The target was a 2'-5' RNA ligase family protein from Streptomyces.

Target sequence: MWRDRLDPAVRSGMPAHVTVLFPFLPESRFDCDTLAAIDAILGRHKPFEARFERFGRFPGILYLAPEPATSFRALTEAIVDSWPETPPFGGEFAEIVPHLTIAQGQDDTVLDKAEADLRVRLPVVSRVASVDLLVHDGSRWQQRASFALWGSRP

Starting minibinder: SDDDLLRDLRAVAPNPGKFTKEEAVELFRRMGGRVTSLAATFRLDDPDSAEAAELWEAAQRLVSR

The predicted pose of the binder on its target:
Amino acid sequence: MWRDRLDPAVRSGMPAHVTVLFPFLPESRFDCDTLAAIDAILGRHKPFEARFERFGRFPGILYLAPEPATSFRALTEAIVDSWPETPPFGGEFAEIVPHLTIAQGQDDTVLDKAEADLRVRLPVVSRVASVDLLVHDGSRWQQRASFALWGSRP
Amino acid sequence: SDDDLLRDLRAVAPNPGKFTKEEAVELFRRMGGRVTSLAATFRLDDPDSAEAAELWEAAQRLVSR
Repeated sequence: MWRDRLDPAVRSGMPAHVTVLFPFLPESRFDCDTLAAIDAILGRHKPFEARFERFGRFPGILYLAPEPATSFRALTEAIVDSWPETPPFGGEFAEIVPHLTIAQGQDDTVLDKAEADLRVRLPVVSRVASVDLLVHDGSRWQQRASFALWGSRP
Repeated sequence: SDDDLLRDLRAVAPNPGKFTKEEAVELFRRMGGRVTSLAATFRLDDPDSAEAAELWEAAQRLVSR
């Protein structure tokens, strides 16, 4: 798997992903009513296509920027509106930059080569039809639940 | 380890360049040793998906050098 060589976080069980919100609620908060509320909120959003064509960088990180970014930001905002105690990144209100990490912990030469090689394969389109609840137990990420995007009203 | 924890939590951080080891350890402790995130996940690592096949071919050339 190509991510195994370029992104060390694969060792933790993390699939290719675009973060909607981190951190979220403490696990103790996930009773039936809370899970149903998350399901209802996310279920109001229609499935959408994420188009990956543009690269971006953080220090030591190469990522693909999903388009439209607004669809991902809307999911984040809807959850935060219901649980304002979970602001993105512990209250850092820097602009939310949705991203799919390709490579992490690499020098710029490796990142430049990865970008050049991958550019000839873009654009890539993928359907976003669900948002997953992921839990890290101190050793690994695991999926705890999945919430479908329906676009219907509760 | 604390380094492994940082790596794992940085993977989902909205601004990973700013997320420090001290912040990762403190977050993990504050959350009772289990941290949660919401994410859209993709089958880009699955060799049977069309989008994965294109990215997988490009990545194979990269890592074969």

All structures and effects on binding were predicted by computer, not measured.

The first trial made Ala39Tyr in the binder's strand, where alanine touched target His17 and shared a backbone hydrogen bond with Asp132. The design ranked worse than the starting template. Tyrosine kept both contacts and reached target Met14, Thr19, Leu134 and Trp141, but binder Asp8 lost its bond to Trp141, suggesting that the ring crowded its neighbours.

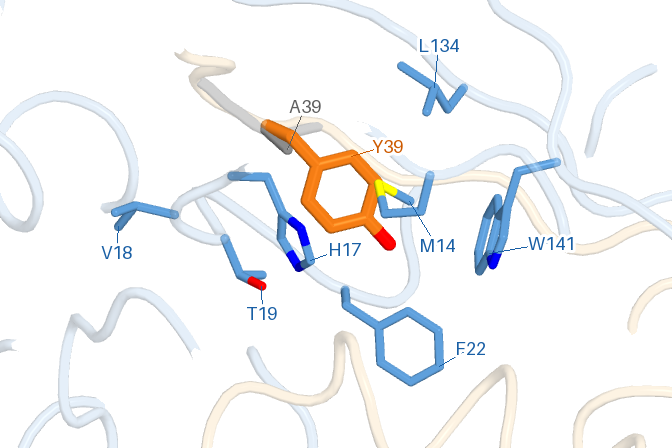
Ala39Tyr, with the old side chain gray, the new one orange, and target residues including His17 and Trp141 blue. Dashes in these pictures mark polar contacts in a single prediction; the discussion ignores those that don't recur across predictions.

Next came Ala40Val, at a strand residue that bonded through its backbone to target Val18. The modelled interaction got stronger, and this became the template. Valine kept the bond and met target Phe72 and Val128, probably filling hydrophobic space that alanine left empty. Binder Arg43 also gained a salt bridge to target Asp132.

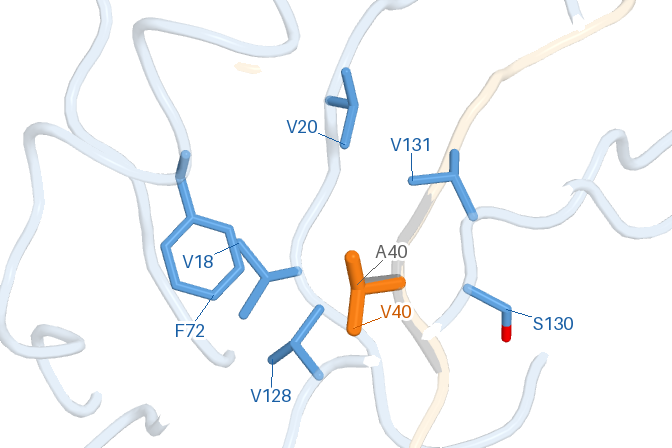
Ala40Val beside target Val18, Phe72 and Val128.

Val35Ser replaced a strand valine that lay against target Phe22 and paired with the His136 backbone. It ranked worse. Serine preserved the pairing but lost Phe22, so a small polar group seemed a poor substitute for hydrocarbon beside that ring.

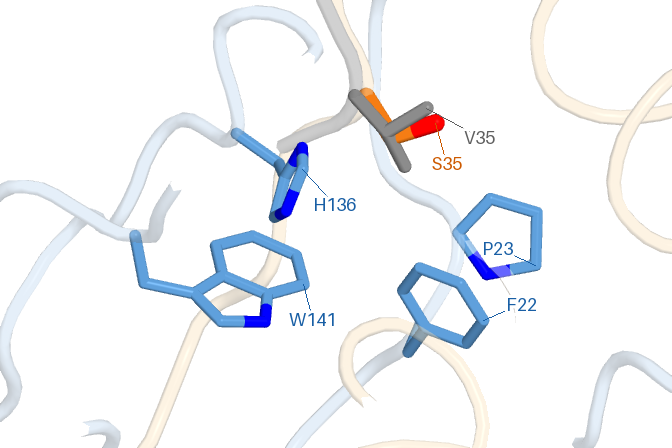
Val35Ser near target Phe22 and His136.

Ser49Gly/Arg61Lys changed a loop serine that grazed target Ser126 and a helical arginine with no lasting partner. The ranking was essentially unchanged, and the template stayed. Both replacements remained just as peripheral, which probably explains why.

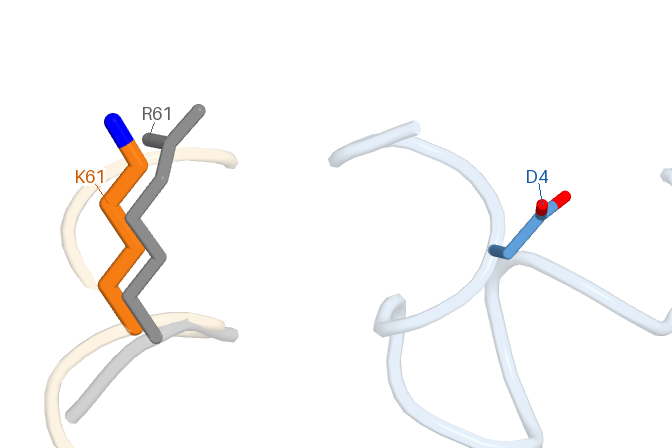
Arg61Lys with target Asp4.

In the binder's first helix, Arg7His removed an arginine touching target Pro8. The modelled interaction held steady. Histidine formed a backbone-mediated hydrogen bond with target Gln104, and binder Asp8 gained a salt bridge to target Arg11, perhaps offsetting the lost contact.

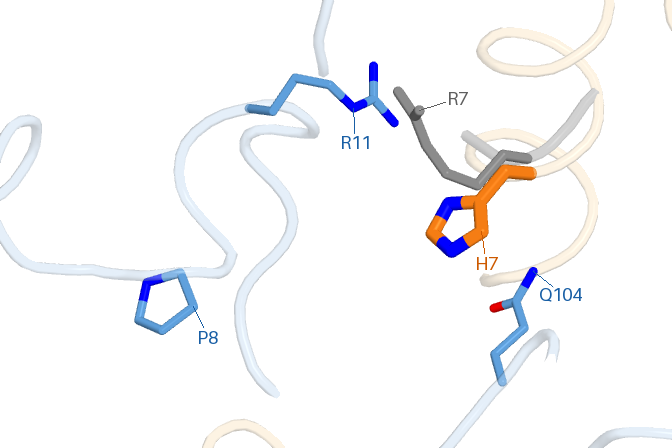
Arg7His among target Pro8, Arg11 and Gln104.

Thr36Val altered a strand threonine that hydrogen-bonded to the target backbone at Phe24 and Leu25 and contacted Glu27, Phe30 and Val135. This ranked level with the template. Valine gave up the Leu25 bond and Val135 but rested against target Phe24 and Leu133, apparently an even trade.

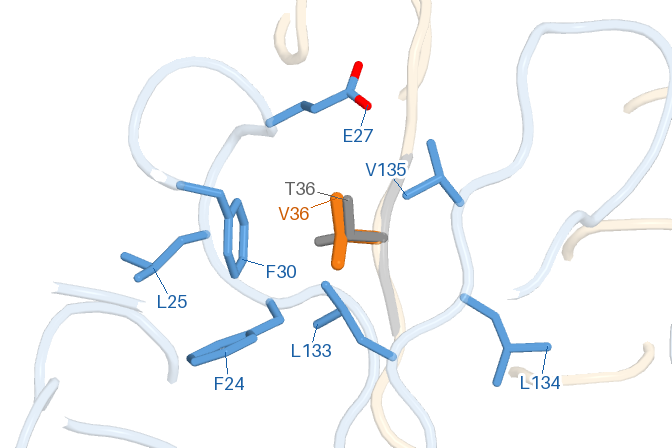
Thr36Val with target Phe24, Leu25, Phe30 and Leu133.

Thr36Met replaced the same threonine, with the same partners, by a longer side chain. Again the ranking hardly moved. Methionine lost the bond to target Leu25 and added Leu133. All three residues kept the backbone pairing with target Phe24, suggesting that the threonine hydroxyl was dispensable.

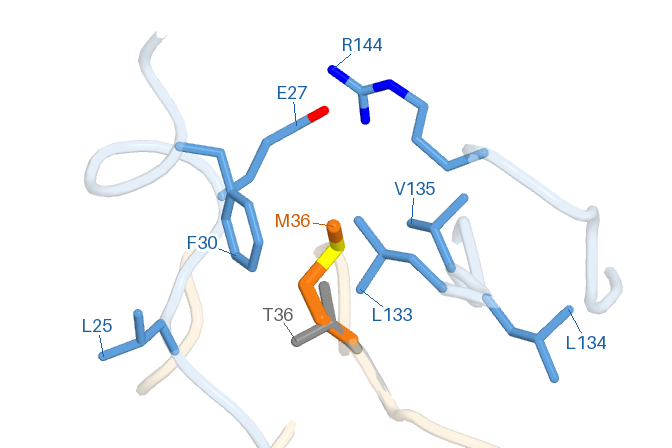
Thr36Met with target Glu27, Phe30, Leu133 and Val135.

Lys18Val exchanged a loop lysine that only brushed target Phe89 and Glu92. The modelled interaction was much the same. Valine found no stable partner, so this position probably contributed little.

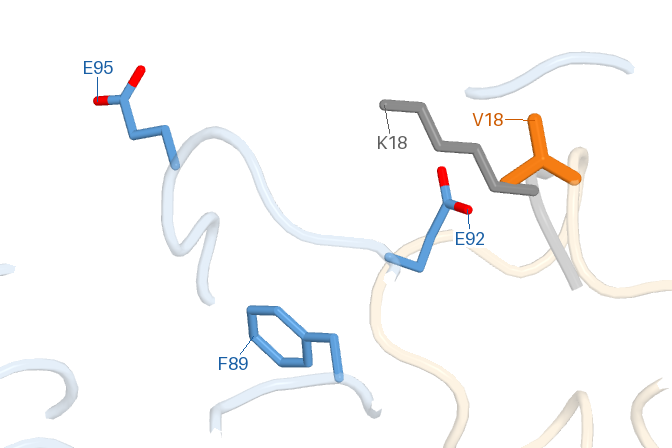
Lys18Val near target Phe89 and Glu92.

In Val40Gln/Phe42Ile, the valine had touched target Phe72 and Val128, while the phenylalanine, just beyond the strand, sat among target Ala16, His17, Val18, Phe52, Leu100 and Ser126. The pair ranked worse. Their backbone bonds survived, but glutamine lost Phe72, and isoleucine lost His17, Val18 and Ser126. Polarity in a hydrophobic site, removal of the broad ring, or both could have been responsible.

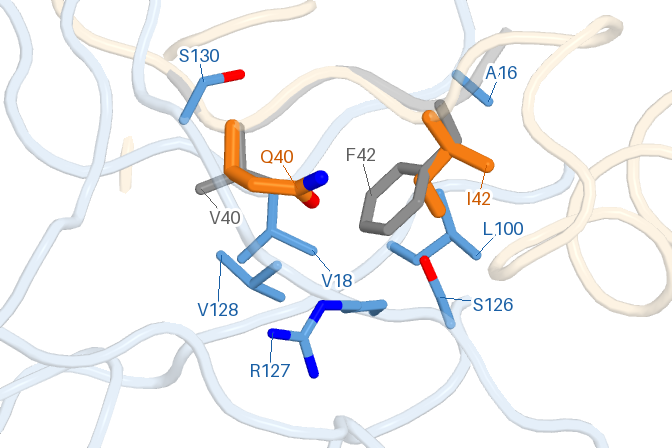
Val40Gln/Phe42Ile among target Ala16, Val18, Leu100 and Val128.

Val35Ile revisited the strand valine beside target Phe22 and His136. It ranked alongside the template. Isoleucine retained both the ring contact and the backbone bond, supporting the idea that this site suits a branched hydrophobic residue.

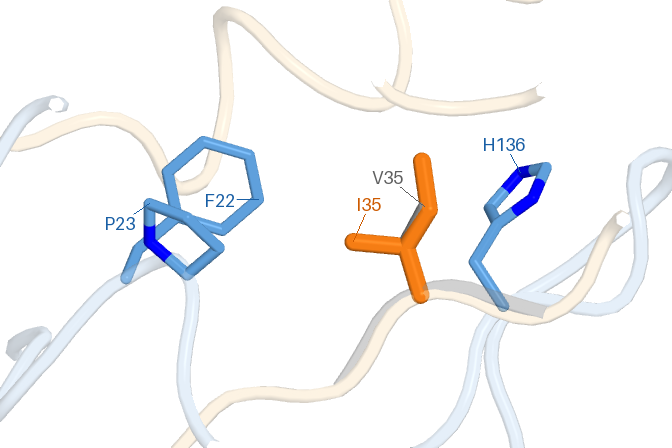
Val35Ile beside target Phe22, Pro23 and His136.

Arg7Lys/Val35Arg changed both the arginine against target Pro8 and the valine against target Phe22. The modelled interaction got far weaker, and the binder shifted position. Lysine merely skimmed target Gln104, the new arginine lay against target His136 instead of Phe22, and binder Asp8 lost hold of target Ser12 and His136. Since position 7 had tolerated histidine, the long charged residue at 35 was the likelier cause, though it was not tested alone.

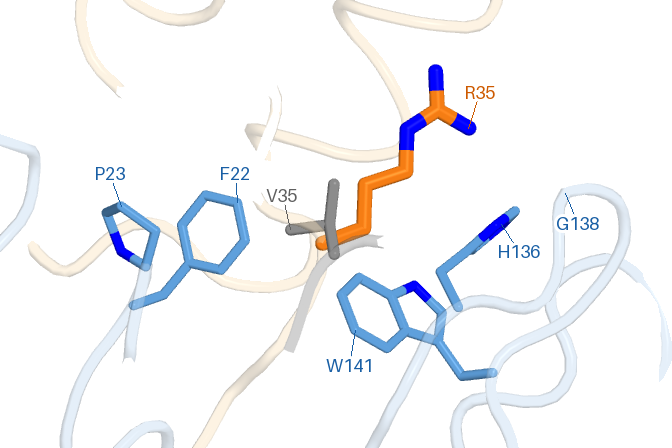
Val35Arg with target Phe22, His136 and Trp141.

Leu27Arg/Ala39Ser replaced a second-helix leucine touching target Phe22 and Pro23, together with the alanine beside target His17. This design ranked far worse. Serine preserved alanine's contacts, whereas arginine kept only Pro23, and binder Ala13 also parted from Phe22. Reduced hydrophobic cover on that ring is a plausible reason, but the serine's share remained unknown.

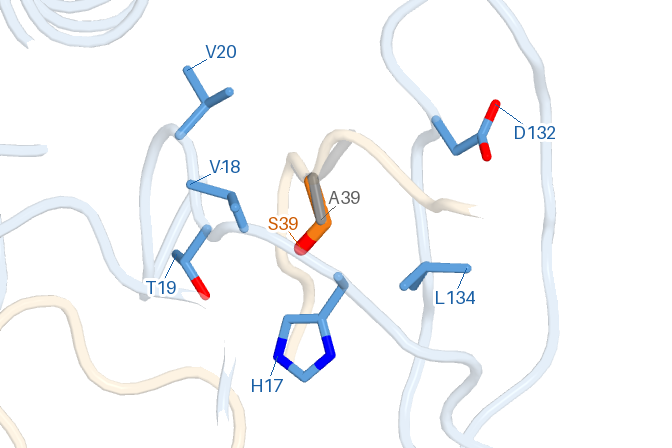
Ala39Ser near target His17 and Asp132.

Asp8Ile removed a first-helix aspartate that touched target Ser12 and hydrogen-bonded with His136 and Trp141. The modelled interaction weakened. Isoleucine still met both aromatic residues but bonded to neither, and binder Leu9 lost contact with them. The aspartate's polar bonds may have helped seat the helix.

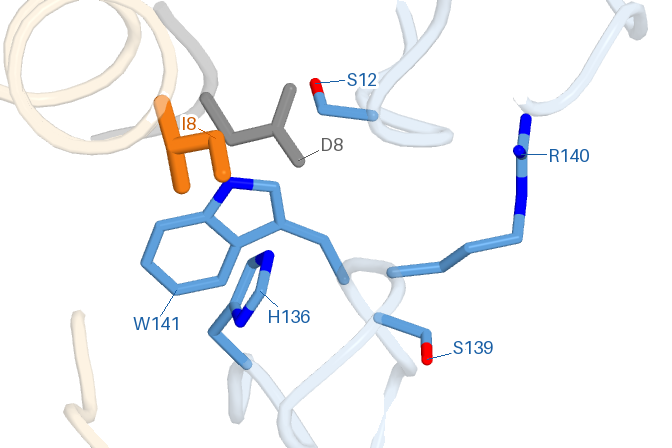
Asp8Ile among target Ser12, His136 and Trp141.

Glu23Asp/Ser37Val changed a second-helix glutamate without a steady partner and a strand serine lying against target Phe22 and Trp141, bonded to the backbones of Leu21 and Leu134. The design ranked better and became the template. Aspartate touched target Phe89, while valine gave up the Leu21 bond, kept the rest and added packing against Leu134. A nonpolar, strand-favoring residue plausibly suited these surroundings, although neither mutation was tested separately.

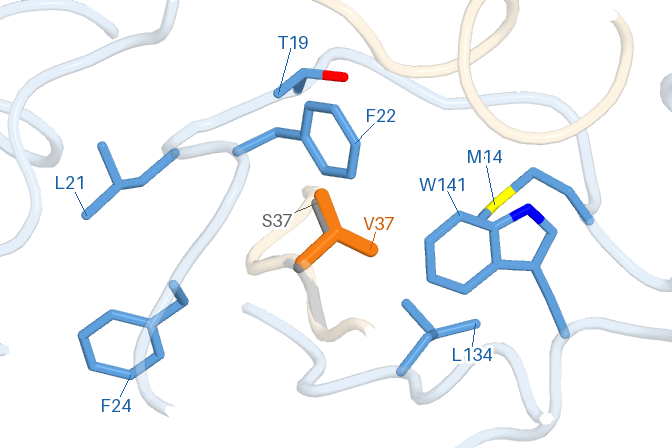
Ser37Val with target Leu21, Phe22, Leu134 and Trp141.

On this template, Met31Arg/Leu44Pro replaced a helical methionine against target Pro26 and a loop leucine that by then had no persistent contact. No clear change in rank followed. Arginine kept Pro26, added target Pro23 and bonded to the Phe24 backbone, while proline grazed target Arg3. Losses elsewhere, including binder Trp56 against target Val10, may have cancelled these gains.

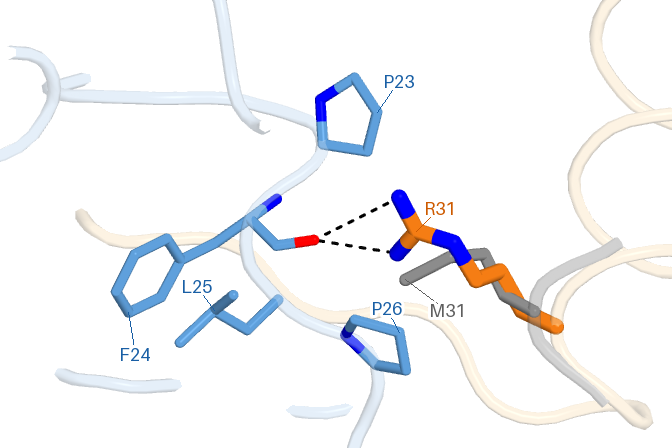
Met31Arg beside target Pro23, Phe24 and Pro26.

In Arg34Val/Trp56Tyr, the loop arginine had formed a salt bridge with target Glu27 and touched Val135, while the third-helix tryptophan met target Val10 and Ala16 and bonded to the Thr101 backbone. The modelled interaction stayed about as strong. Valine kept both neighbours without the salt bridge, and tyrosine lay against target Ala16, Thr101 and Ile102 without the hydrogen bond. Neither polar link appeared essential.

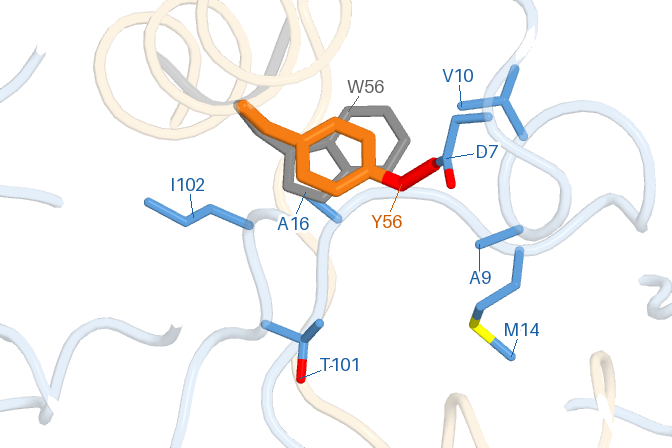
Trp56Tyr among target Val10, Ala16, Thr101 and Ile102.

The best design carried Glu23Asp/Ser37Val/Ala40Val and ranked far better than the start, with a confidently predicted interface.

Final sequence: SDDDLLRDLRAVAPNPGKFTKEDAVELFRRMGGRVTVLAVTFRLDDPDSAEAAELWEAAQRLVSR

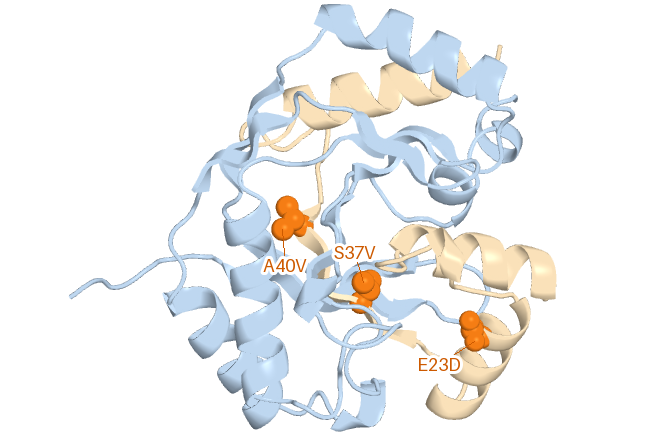
The final complex, with the target pale blue, the binder pale orange and the mutated side chains as orange spheres.

The predictions favor a binder whose residues 35 to 42 pair with the target backbone and present well-fitted hydrophobic side chains. That means valine or isoleucine at 35 against target Phe22, and valine at 40 against target Phe72 and Val128. Binder position 39 preferred alanine to bulky tyrosine, whereas 36 accepted threonine, valine or methionine. Outside the strand, position 8 favored an aspartate hydrogen-bonding to target His136. Paired mutations also support, less directly, binder Val37 with Asp23, Phe42, and Leu27.

The changes to avoid are polar or charged replacements for the hydrophobic residues covering target Phe22, a large ring at binder position 39, and loss of the hydrogen bonds at 8. Mutations at the margins brought no predicted benefit, even when they added contacts.